User: The target is a LysR family transcriptional regulator from Heliorestis, possibly a single domain: MNFNQLKVFCLVAEVKSFSKAAKLAHLTQPAISSQIQSLESTLGATLFTRTSTGVYLTDAGQVAHHYIKKMLLIQEELNDQLRLHDQYLP

My starting nanobody is: QVQLVESGGGSVQAGGSLRLSCAASGNTSSLYAMGWFRQGPGKEREGVASIKIRSGRTYYTDSVKGRFTISQDNAKNTIYLQMNSLKPEDTAMYFCAGLTEFSYYLFYLLEYGYWGRGTQVTVSS

Here is the predicted structure of the unmutated complex.
């Protein structure tokens, strides 16, 4: 499990489309699908339901989305704090 | 509670420029991000630009990259949208929005809890 997988997960969940998420992330759709499959395998849960109108979170996916957003916020705070201690930042 | 008030809309010829403002009041310290969304005739509301208040990081949709610039004046609790090289396709009601919780995709409308009433931008050919 890595932060790139978590970011891809959030992007798919929020735009409800693997192809749109791939376009926004500048990745191929197979790469997006592979990262989601790897995350689902690591978590032991199916996170998305696919329908004719799009992709939606399962119940486990909704739980995962809630907590993964917290993990990504913590990563953002880390990066911001390191940037603040960089003497080239304003 | 956060209140958002947009201004600066109007009519302009293609190729022209406009600057929108959005003043935030109330519990503005709760804001994680603010953004501009727009809704054209017969279209769904879509993201335009967003800014993370603490870091100042900016995000743009592809259709406006290089033409629009979002900025902030934290002393006035105000964000701006500088719109250059305007096209007829940019004609829309422009809405300011406020986000109080983290979202990875900053144009995810459902996460934005506070909205202004909008300001009309009309670009004529």
């Amino acid at each position: 499990m890595n932060f790139n997988q978590l970011k891809v997960f959030c992007l798919v969940a929020e735009v409800k489309s693997f192809s749109k998420a791939a376009k926004l992330a500048h990745l191929t759709q197979p790469a997006i699908s592979s990262q989601i499959q790897s995350l689902e395998s690591t978590l032991g849960a199916t996170l998305f339901t696919r329908t004719s109108t799009g992709v939606y979170l399962t119940d486990a996916g909704q739980v995962a989305h809630h907590y993964i957003k917290k993990m990504l916020l913590i990563q953002e705070e880390l990066n911001d704090q390191l940037r603040l201690h960089d003497q080239y930042l304003p | 509670q956060v209140q958002l008030v947009e201004s600066g809309g109007g009519s302009v010829q293609a190729g022209g420029s406009l600057r929108l403002s959005c003043a935030a009041s109330g519990n503005t310290s709760s804001l994680y991000a603010m953004g501009w969304f727009r809704q054209g005739p017969g279209k769904e509301r879509e993201g335009v630009a967003s800014i993370k208040i603490r870091s100042g990081r900016t995000y743009y949709t592809d259709s406006v990259k290089g033409r629009f610039t979002i900025s902030q004046d934290n002393a006035k609790n105000t964000i701006y949208l500088q719109m250059n090289s305007l096209k007829p396709e940019d004609t829309a009601m422009y809405f300011c929005a406020g986000l109080t919780e983290f979202s990875y995709y900053l144009f995810y409308l459902l996460e934005y809890g506070y909205w202004g009433r909008g300001t009309q931008v009309t670009v004529s050919s």

Where do they meet?

Model: On a helical face of the target. In the binder's CDR3, Phe102 rests against target Lys69, Leu72 and Leu73, Tyr104 covers Lys7, Cys10, Leu11 and Leu72, and Tyr105 meets Leu11, Glu14, Val15 and Leu24. From the other loops, Tyr32 and Lys52 engage target Glu76. Numbering is sequential along each chain, without an antibody scheme. All structures and outcomes here are computed, not measured.

User: Is the Tyr32Ala + Arg57Gly + Tyr105Phe variant a stronger binder?

Model: No, it is predicted to be far weaker. It removes the groups that hydrogen-bond to target Glu76 and form a salt bridge with Asp80. That may matter, but no reliable pose emerges, and no single replacement can be blamed.

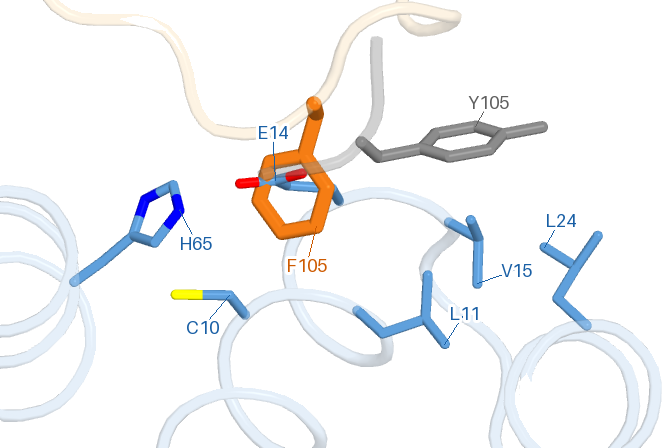
Tyr105Phe laid onto the earlier pose, with the old side chain gray, the new one orange and target residues, including Leu11, Glu14 and Leu24, blue. Only one of the repeated predictions is pictured each time, with dashes for its possible hydrogen bonds; the text follows the consensus of the predictions, so the two can differ.

User: How would Phe102Trp + Ser103His + Tyr104Trp change the interaction?

Model: It would be expected to weaken it greatly. Binder Phe102 and Tyr104 both lie against target Leu72, and three larger side chains in a row may not fit there, though the new contacts are uncertain.

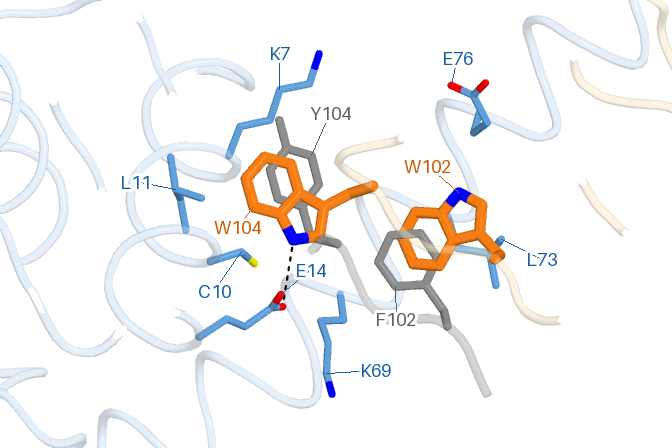
Phe102Trp and Tyr104Trp with target Lys7, Leu11, Lys69 and Leu73.

User: How does Tyr108His fare against the working design?

Model: About equally, by prediction. Either ring leans on target Glu14, suggesting that this contact does not require tyrosine. The starting sequence remains the working design.

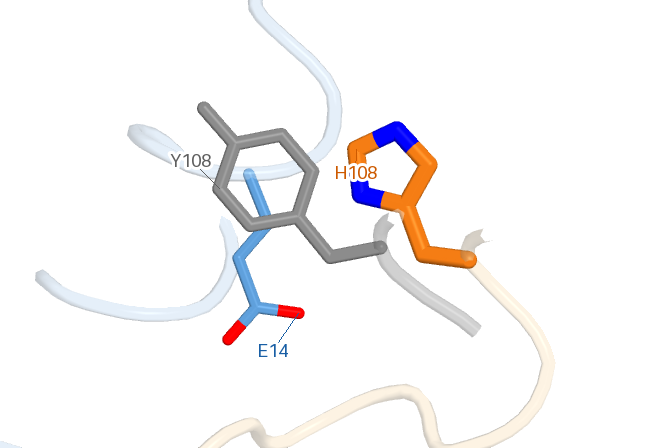
Tyr108His beside target Glu14.

User: What does Arg57Met + Tyr104His do to the strength of the complex?

Model: It sharply weakens the modelled complex, leaving no dependable pose. Methionine cannot keep the salt bridge to target Asp80, and histidine may suit the patch around Leu11 poorly. Either could be responsible.

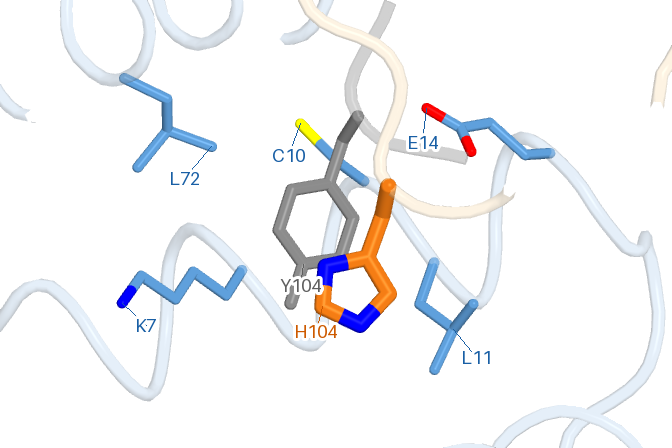
Tyr104His with target Lys7, Cys10, Leu11 and Leu72.

User: Is Tyr104Leu + Tyr105Val a stronger binder?

Model: No, it is predicted to bind about as well, so it is not kept. Leu104 still touches target Lys7 and Leu11, Val105 loses the tyrosine's packing, and both make backbone hydrogen bonds to Glu14. Neither ring seems essential, although a new salt bridge from binder Glu101 to target Lys69 may compensate.

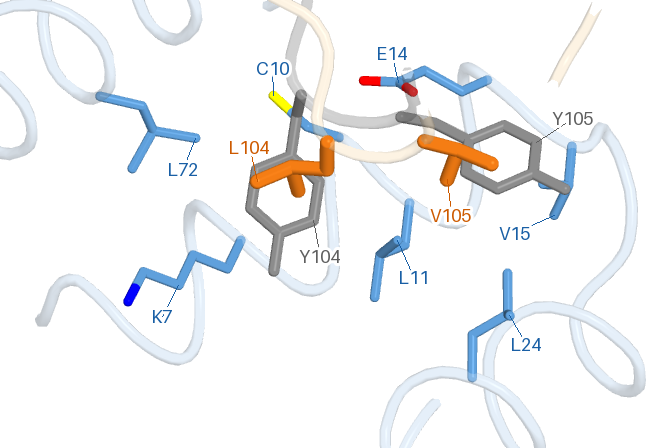
Tyr104Leu and Tyr105Val with target Lys7, Leu11, Glu14 and Leu24.

User: How would Tyr105Arg change the interaction?

Model: It would weaken predicted binding severely, with no settled placement. Arginine might seem a natural partner for target Glu14, but the tyrosine also lies against Leu11, Val15 and Leu24, a nonpolar patch that probably accepts a charge poorly.

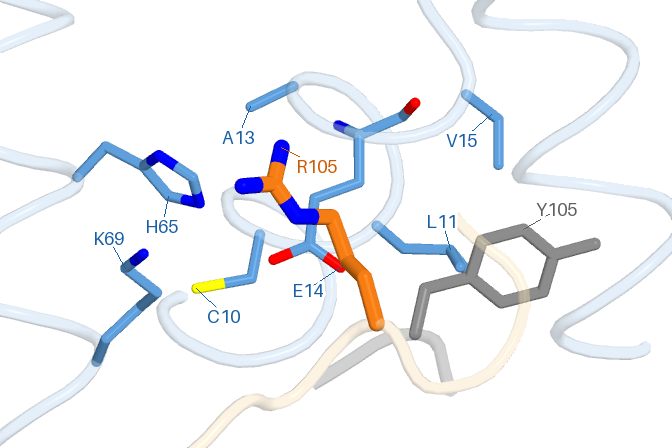
Tyr105Arg laid onto the earlier pose near target Leu11, Glu14 and Val15.

User: Briefly, how does Ser103Asp + Tyr105Val fare?

Model: Far worse in the prediction, which cannot place it reliably. Val105 is tolerated alongside Leu104, so suspicion falls on Asp103. The serine just grazes target Glu14, and an acid there could be repelled.

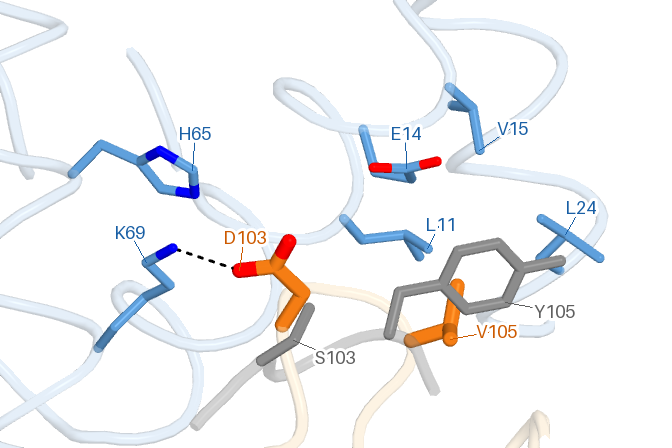
Ser103Asp and Tyr105Val with target Leu11, Glu14 and Val15.

User: What does Phe102Tyr do to the complex?

Model: It strengthens predicted binding and enters the working design. The ring keeps target Lys69 and Leu72 and trades Leu73 for Cys10. Meanwhile binder Tyr32 picks up Leu73 and binder Glu101 pairs with Lys69, though Tyr105 leaves target Leu11. The added hydroxyl makes no evident hydrogen bond, so it may help by reseating the loop.

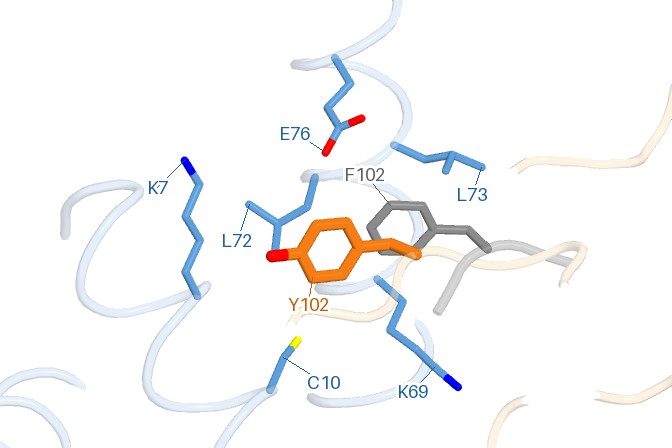
Phe102Tyr among target Cys10, Lys69, Leu72 and Leu73.

User: Is the Glu101Asp variant a stronger binder?

Model: No, its expected binding is about the same, and it is set aside. The shorter acid adds packing against target Lys69 and preserves the salt bridge, which is probably what counts.

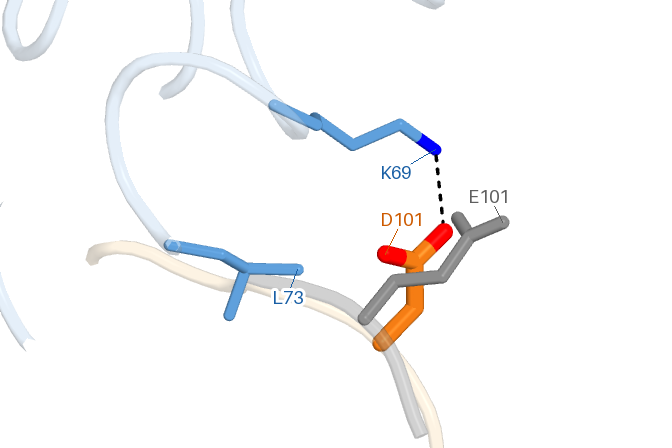
Glu101Asp with target Lys69 and Leu73.

User: How would Ser103Ala + Tyr104Gly + Tyr108Leu change the interaction?

Model: It would strengthen it, as modelled, and all three carry forward. Ala103 gives up a hydrogen bond to target Glu14. Gly104 loses the packing against Lys7 and Leu11 but keeps its backbone bond to Glu14. Leu108 stays against Glu14, losing a hydrogen bond to its backbone while reaching Val15. These contacts, mostly losses, do not explain the gain.

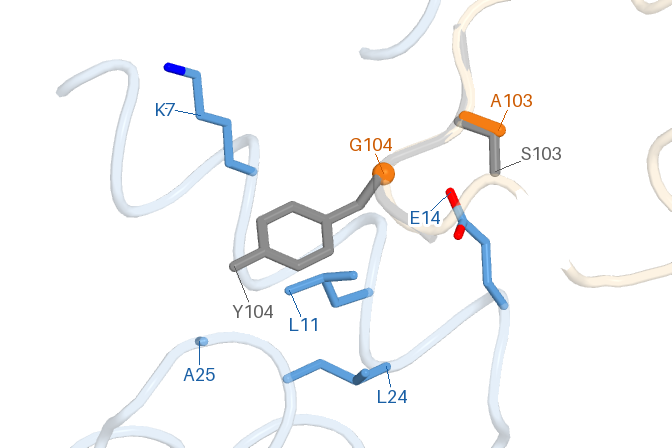
Ser103Ala and Tyr104Gly with target Lys7, Leu11 and Glu14.

User: How does Tyr32Ile + Tyr102His + Tyr105Phe compare with that working design?

Model: It is predicted to fare much worse, and its pose is unresolved. Isoleucine cannot reproduce Tyr32's hydrogen bond to target Glu76, and histidine offers less nonpolar surface to Leu72. Both are plausible causes, and Phe105 cannot be excluded.

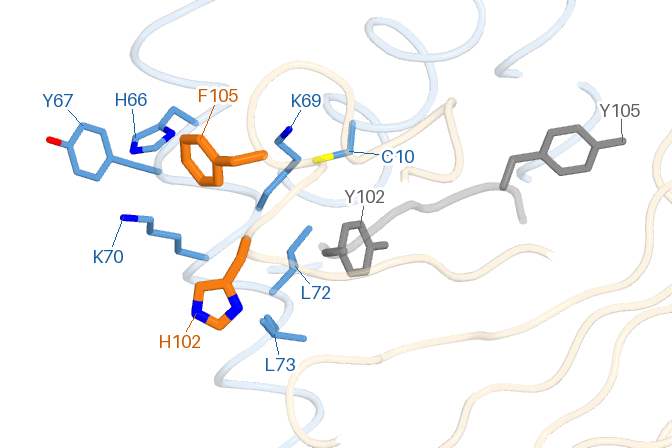
Tyr102His and Tyr105Phe laid onto the earlier pose, with target Cys10, Lys69 and Leu72.

User: What does Glu101Asp + Gly104Glu do to binding strength?

Model: It raises the computed strength, and both join the working design. Asp101 holds the salt bridge and rests against target Lys69. Glu104 restores contact with Lys7 and Leu11 while retaining the backbone bond to Glu14. Since Asp101 alone changes little in the earlier background, Glu104 is the likelier contributor. Its stem may cover Leu11 while its charge suits Lys7, though no salt bridge appears.

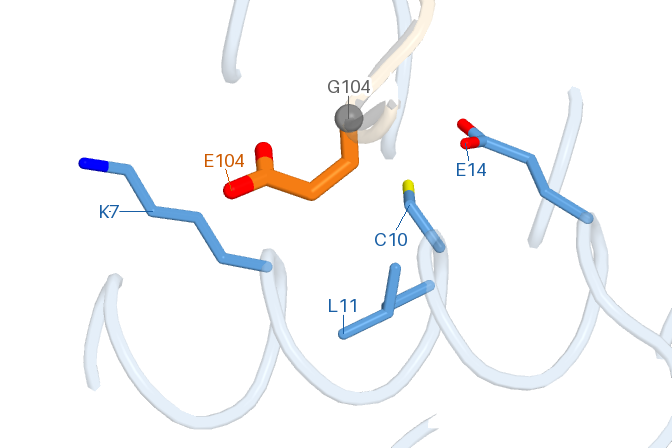
Gly104Glu with target Lys7, Cys10, Leu11 and Glu14.

User: Is Arg54Ser + Glu104Tyr + Leu108Tyr a stronger binder?

Model: No, it is predicted to be much weaker. Binder Arg54's salt bridge to target Glu77 and backbone bond to Arg83 give way to a serine hydrogen bond with Asp80. Tyr104 keeps the glutamate's contacts, and Tyr108 regains its bond to the Glu14 backbone. The lost charges or added bulk could explain the drop.

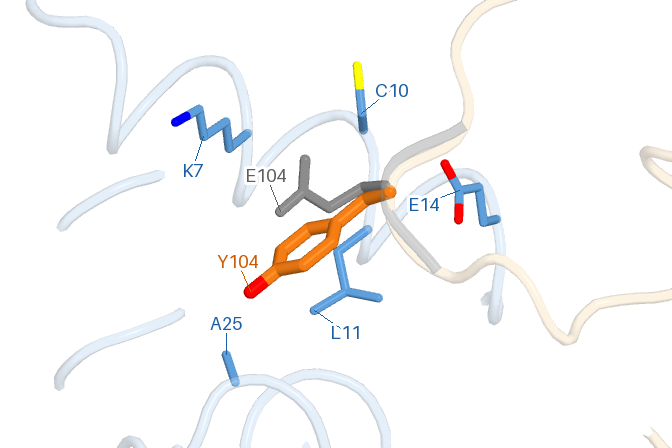
Glu104Tyr with target Lys7, Leu11 and Glu14.

User: How would Glu104Lys + Tyr105Asp + Glu111Asn change the interaction?

Model: It would weaken it, according to the prediction. Lys104 keeps the same contacts but brings a positive charge near target Lys7. Asp105 loses Leu24 and puts an acid near Glu14. These may outweigh Asn111's new hydrogen bond and packing with Glu14.

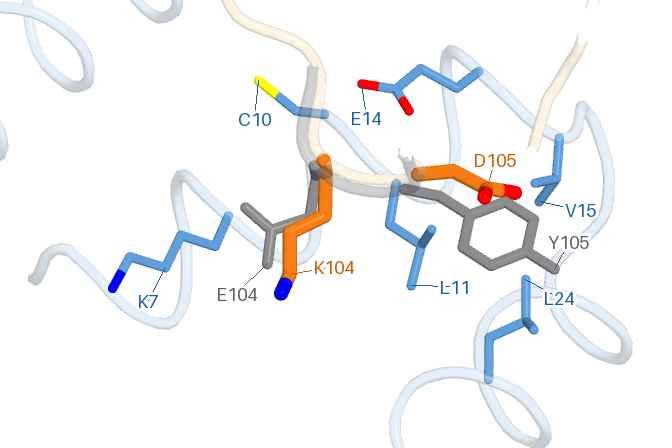
Glu104Lys and Tyr105Asp with target Lys7, Glu14 and Leu24.

User: How does Glu111Asn fare by itself?

Model: About equally in predicted binding, so the working design stands. The glutamate only brushes target Glu14, while asparagine hydrogen-bonds to it. An extra bond need not bring a gain, since exposed polar groups already bond with water.

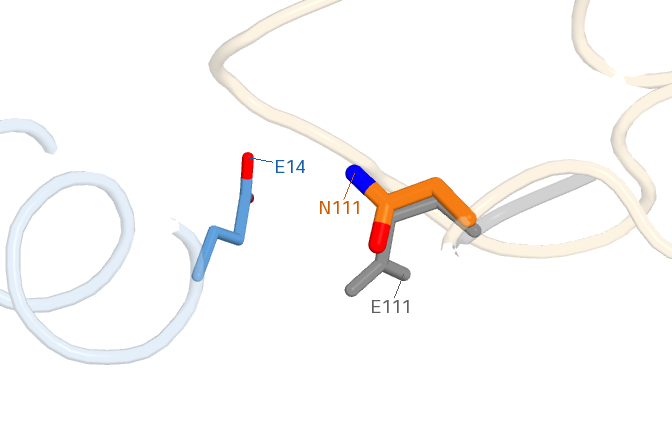
Glu111Asn beside target Glu14.

User: What does Tyr32Phe + Glu104Tyr + Tyr105Lys do to the complex?

Model: It greatly weakens expected binding, and no trustworthy pose remains. Phe32 lacks the hydroxyl for bonding to target Glu76, and Tyr104 removes the acid near Lys7. Lys105, like the earlier arginine, puts a charge where a ring meets Leu24. Their effects cannot be separated.

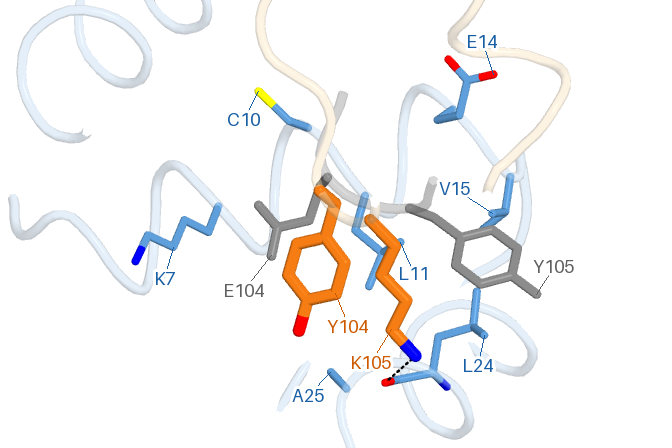
Glu104Tyr and Tyr105Lys with target Lys7, Leu11, Glu14 and Leu24.

User: Is Ala103Ser + Glu104Tyr + Glu111Asp a stronger binder?

Model: No, its computed binding is far weaker. Ser103 gains a hydrogen bond to target Glu14, but Asp111 sets a negative charge close to that same acid. Tyr104 touches the same residues as the glutamate. Repulsion at 111 and the loss of Glu104 are both reasonable suspects.

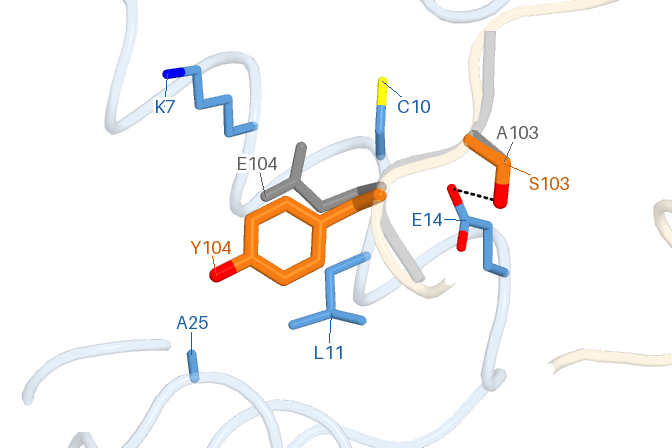
Ala103Ser and Glu104Tyr with target Lys7, Leu11 and Glu14.

User: How would Phe107Leu + Leu110Asp + Glu111Asn change the interaction?

Model: It would strengthen the modelled interaction, and this becomes the working design. Asn111 hydrogen-bonds to and lies against target Glu14, which the glutamate hardly reaches. Asn111 alone makes little difference, so the replacements at 107 or 110 seem to be needed. Neither position has a consistent target contact before or after, so their effect may be on loop shape.

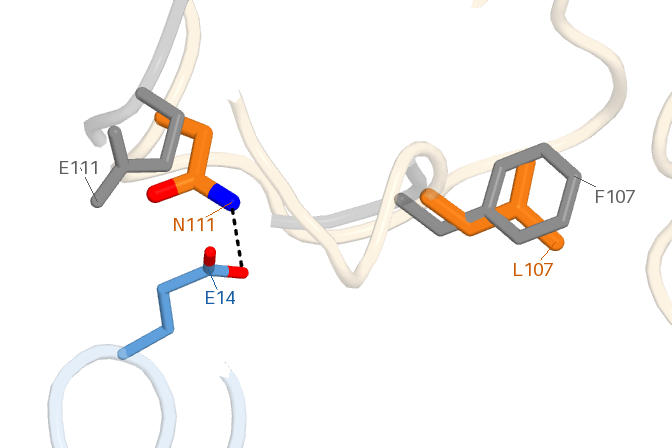
Phe107Leu and Glu111Asn with target Glu14.

User: Which design is best overall?

Model: That working design, which is predicted to bind far better than the start, with a confidently modelled interface. It carries Glu101Asp + Phe102Tyr + Ser103Ala + Tyr104Glu + Phe107Leu + Tyr108Leu + Leu110Asp + Glu111Asn.

Its sequence is: QVQLVESGGGSVQAGGSLRLSCAASGNTSSLYAMGWFRQGPGKEREGVASIKIRSGRTYYTDSVKGRFTISQDNAKNTIYLQMNSLKPEDTAMYFCAGLTDYAEYLLLLDNYGYWGRGTQVTVSS

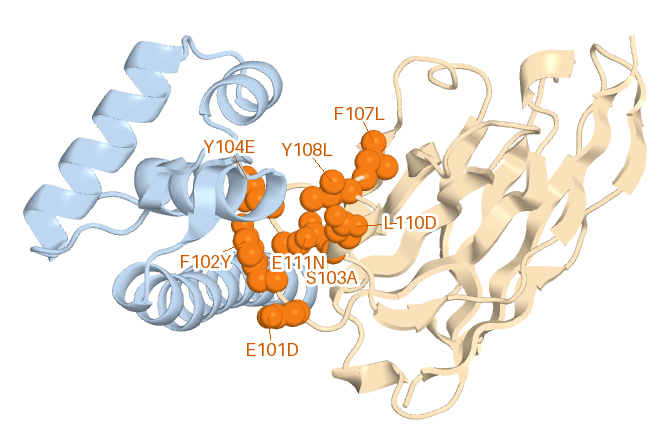
The whole final complex, with the target pale blue, the binder pale orange and side chains that differ from the start as orange spheres.

User: What does this target want from a binder?

Model: Along one target helix, the predictions favor an acid at binder position 101 for Lys69 and tyrosine at 102 against Lys69, Leu72 and Leu73. Phe102Tyr is the only replacement with a predicted gain on its own. Binder Tyr32 and Lys52 hold target Glu76 through a hydrogen bond and a salt bridge.

Around target Glu14, they favor backbone hydrogen bonds from binder positions 104 and 105, with a small neutral residue at 103, glutamate at 104 against target Lys7 and Leu11, and tyrosine at 105 against Leu24. Binder Leu108 and Asn111 also meet Glu14, though their support comes only from combinations.

The predictions argue against a charge at 105, most clearly arginine. More tentatively, because these changes come with others, they disfavor aspartate at 103 or 111, returning Glu104 to tyrosine, crowding 102 to 104 with larger rings, and giving up Tyr32, Arg54 or Arg57.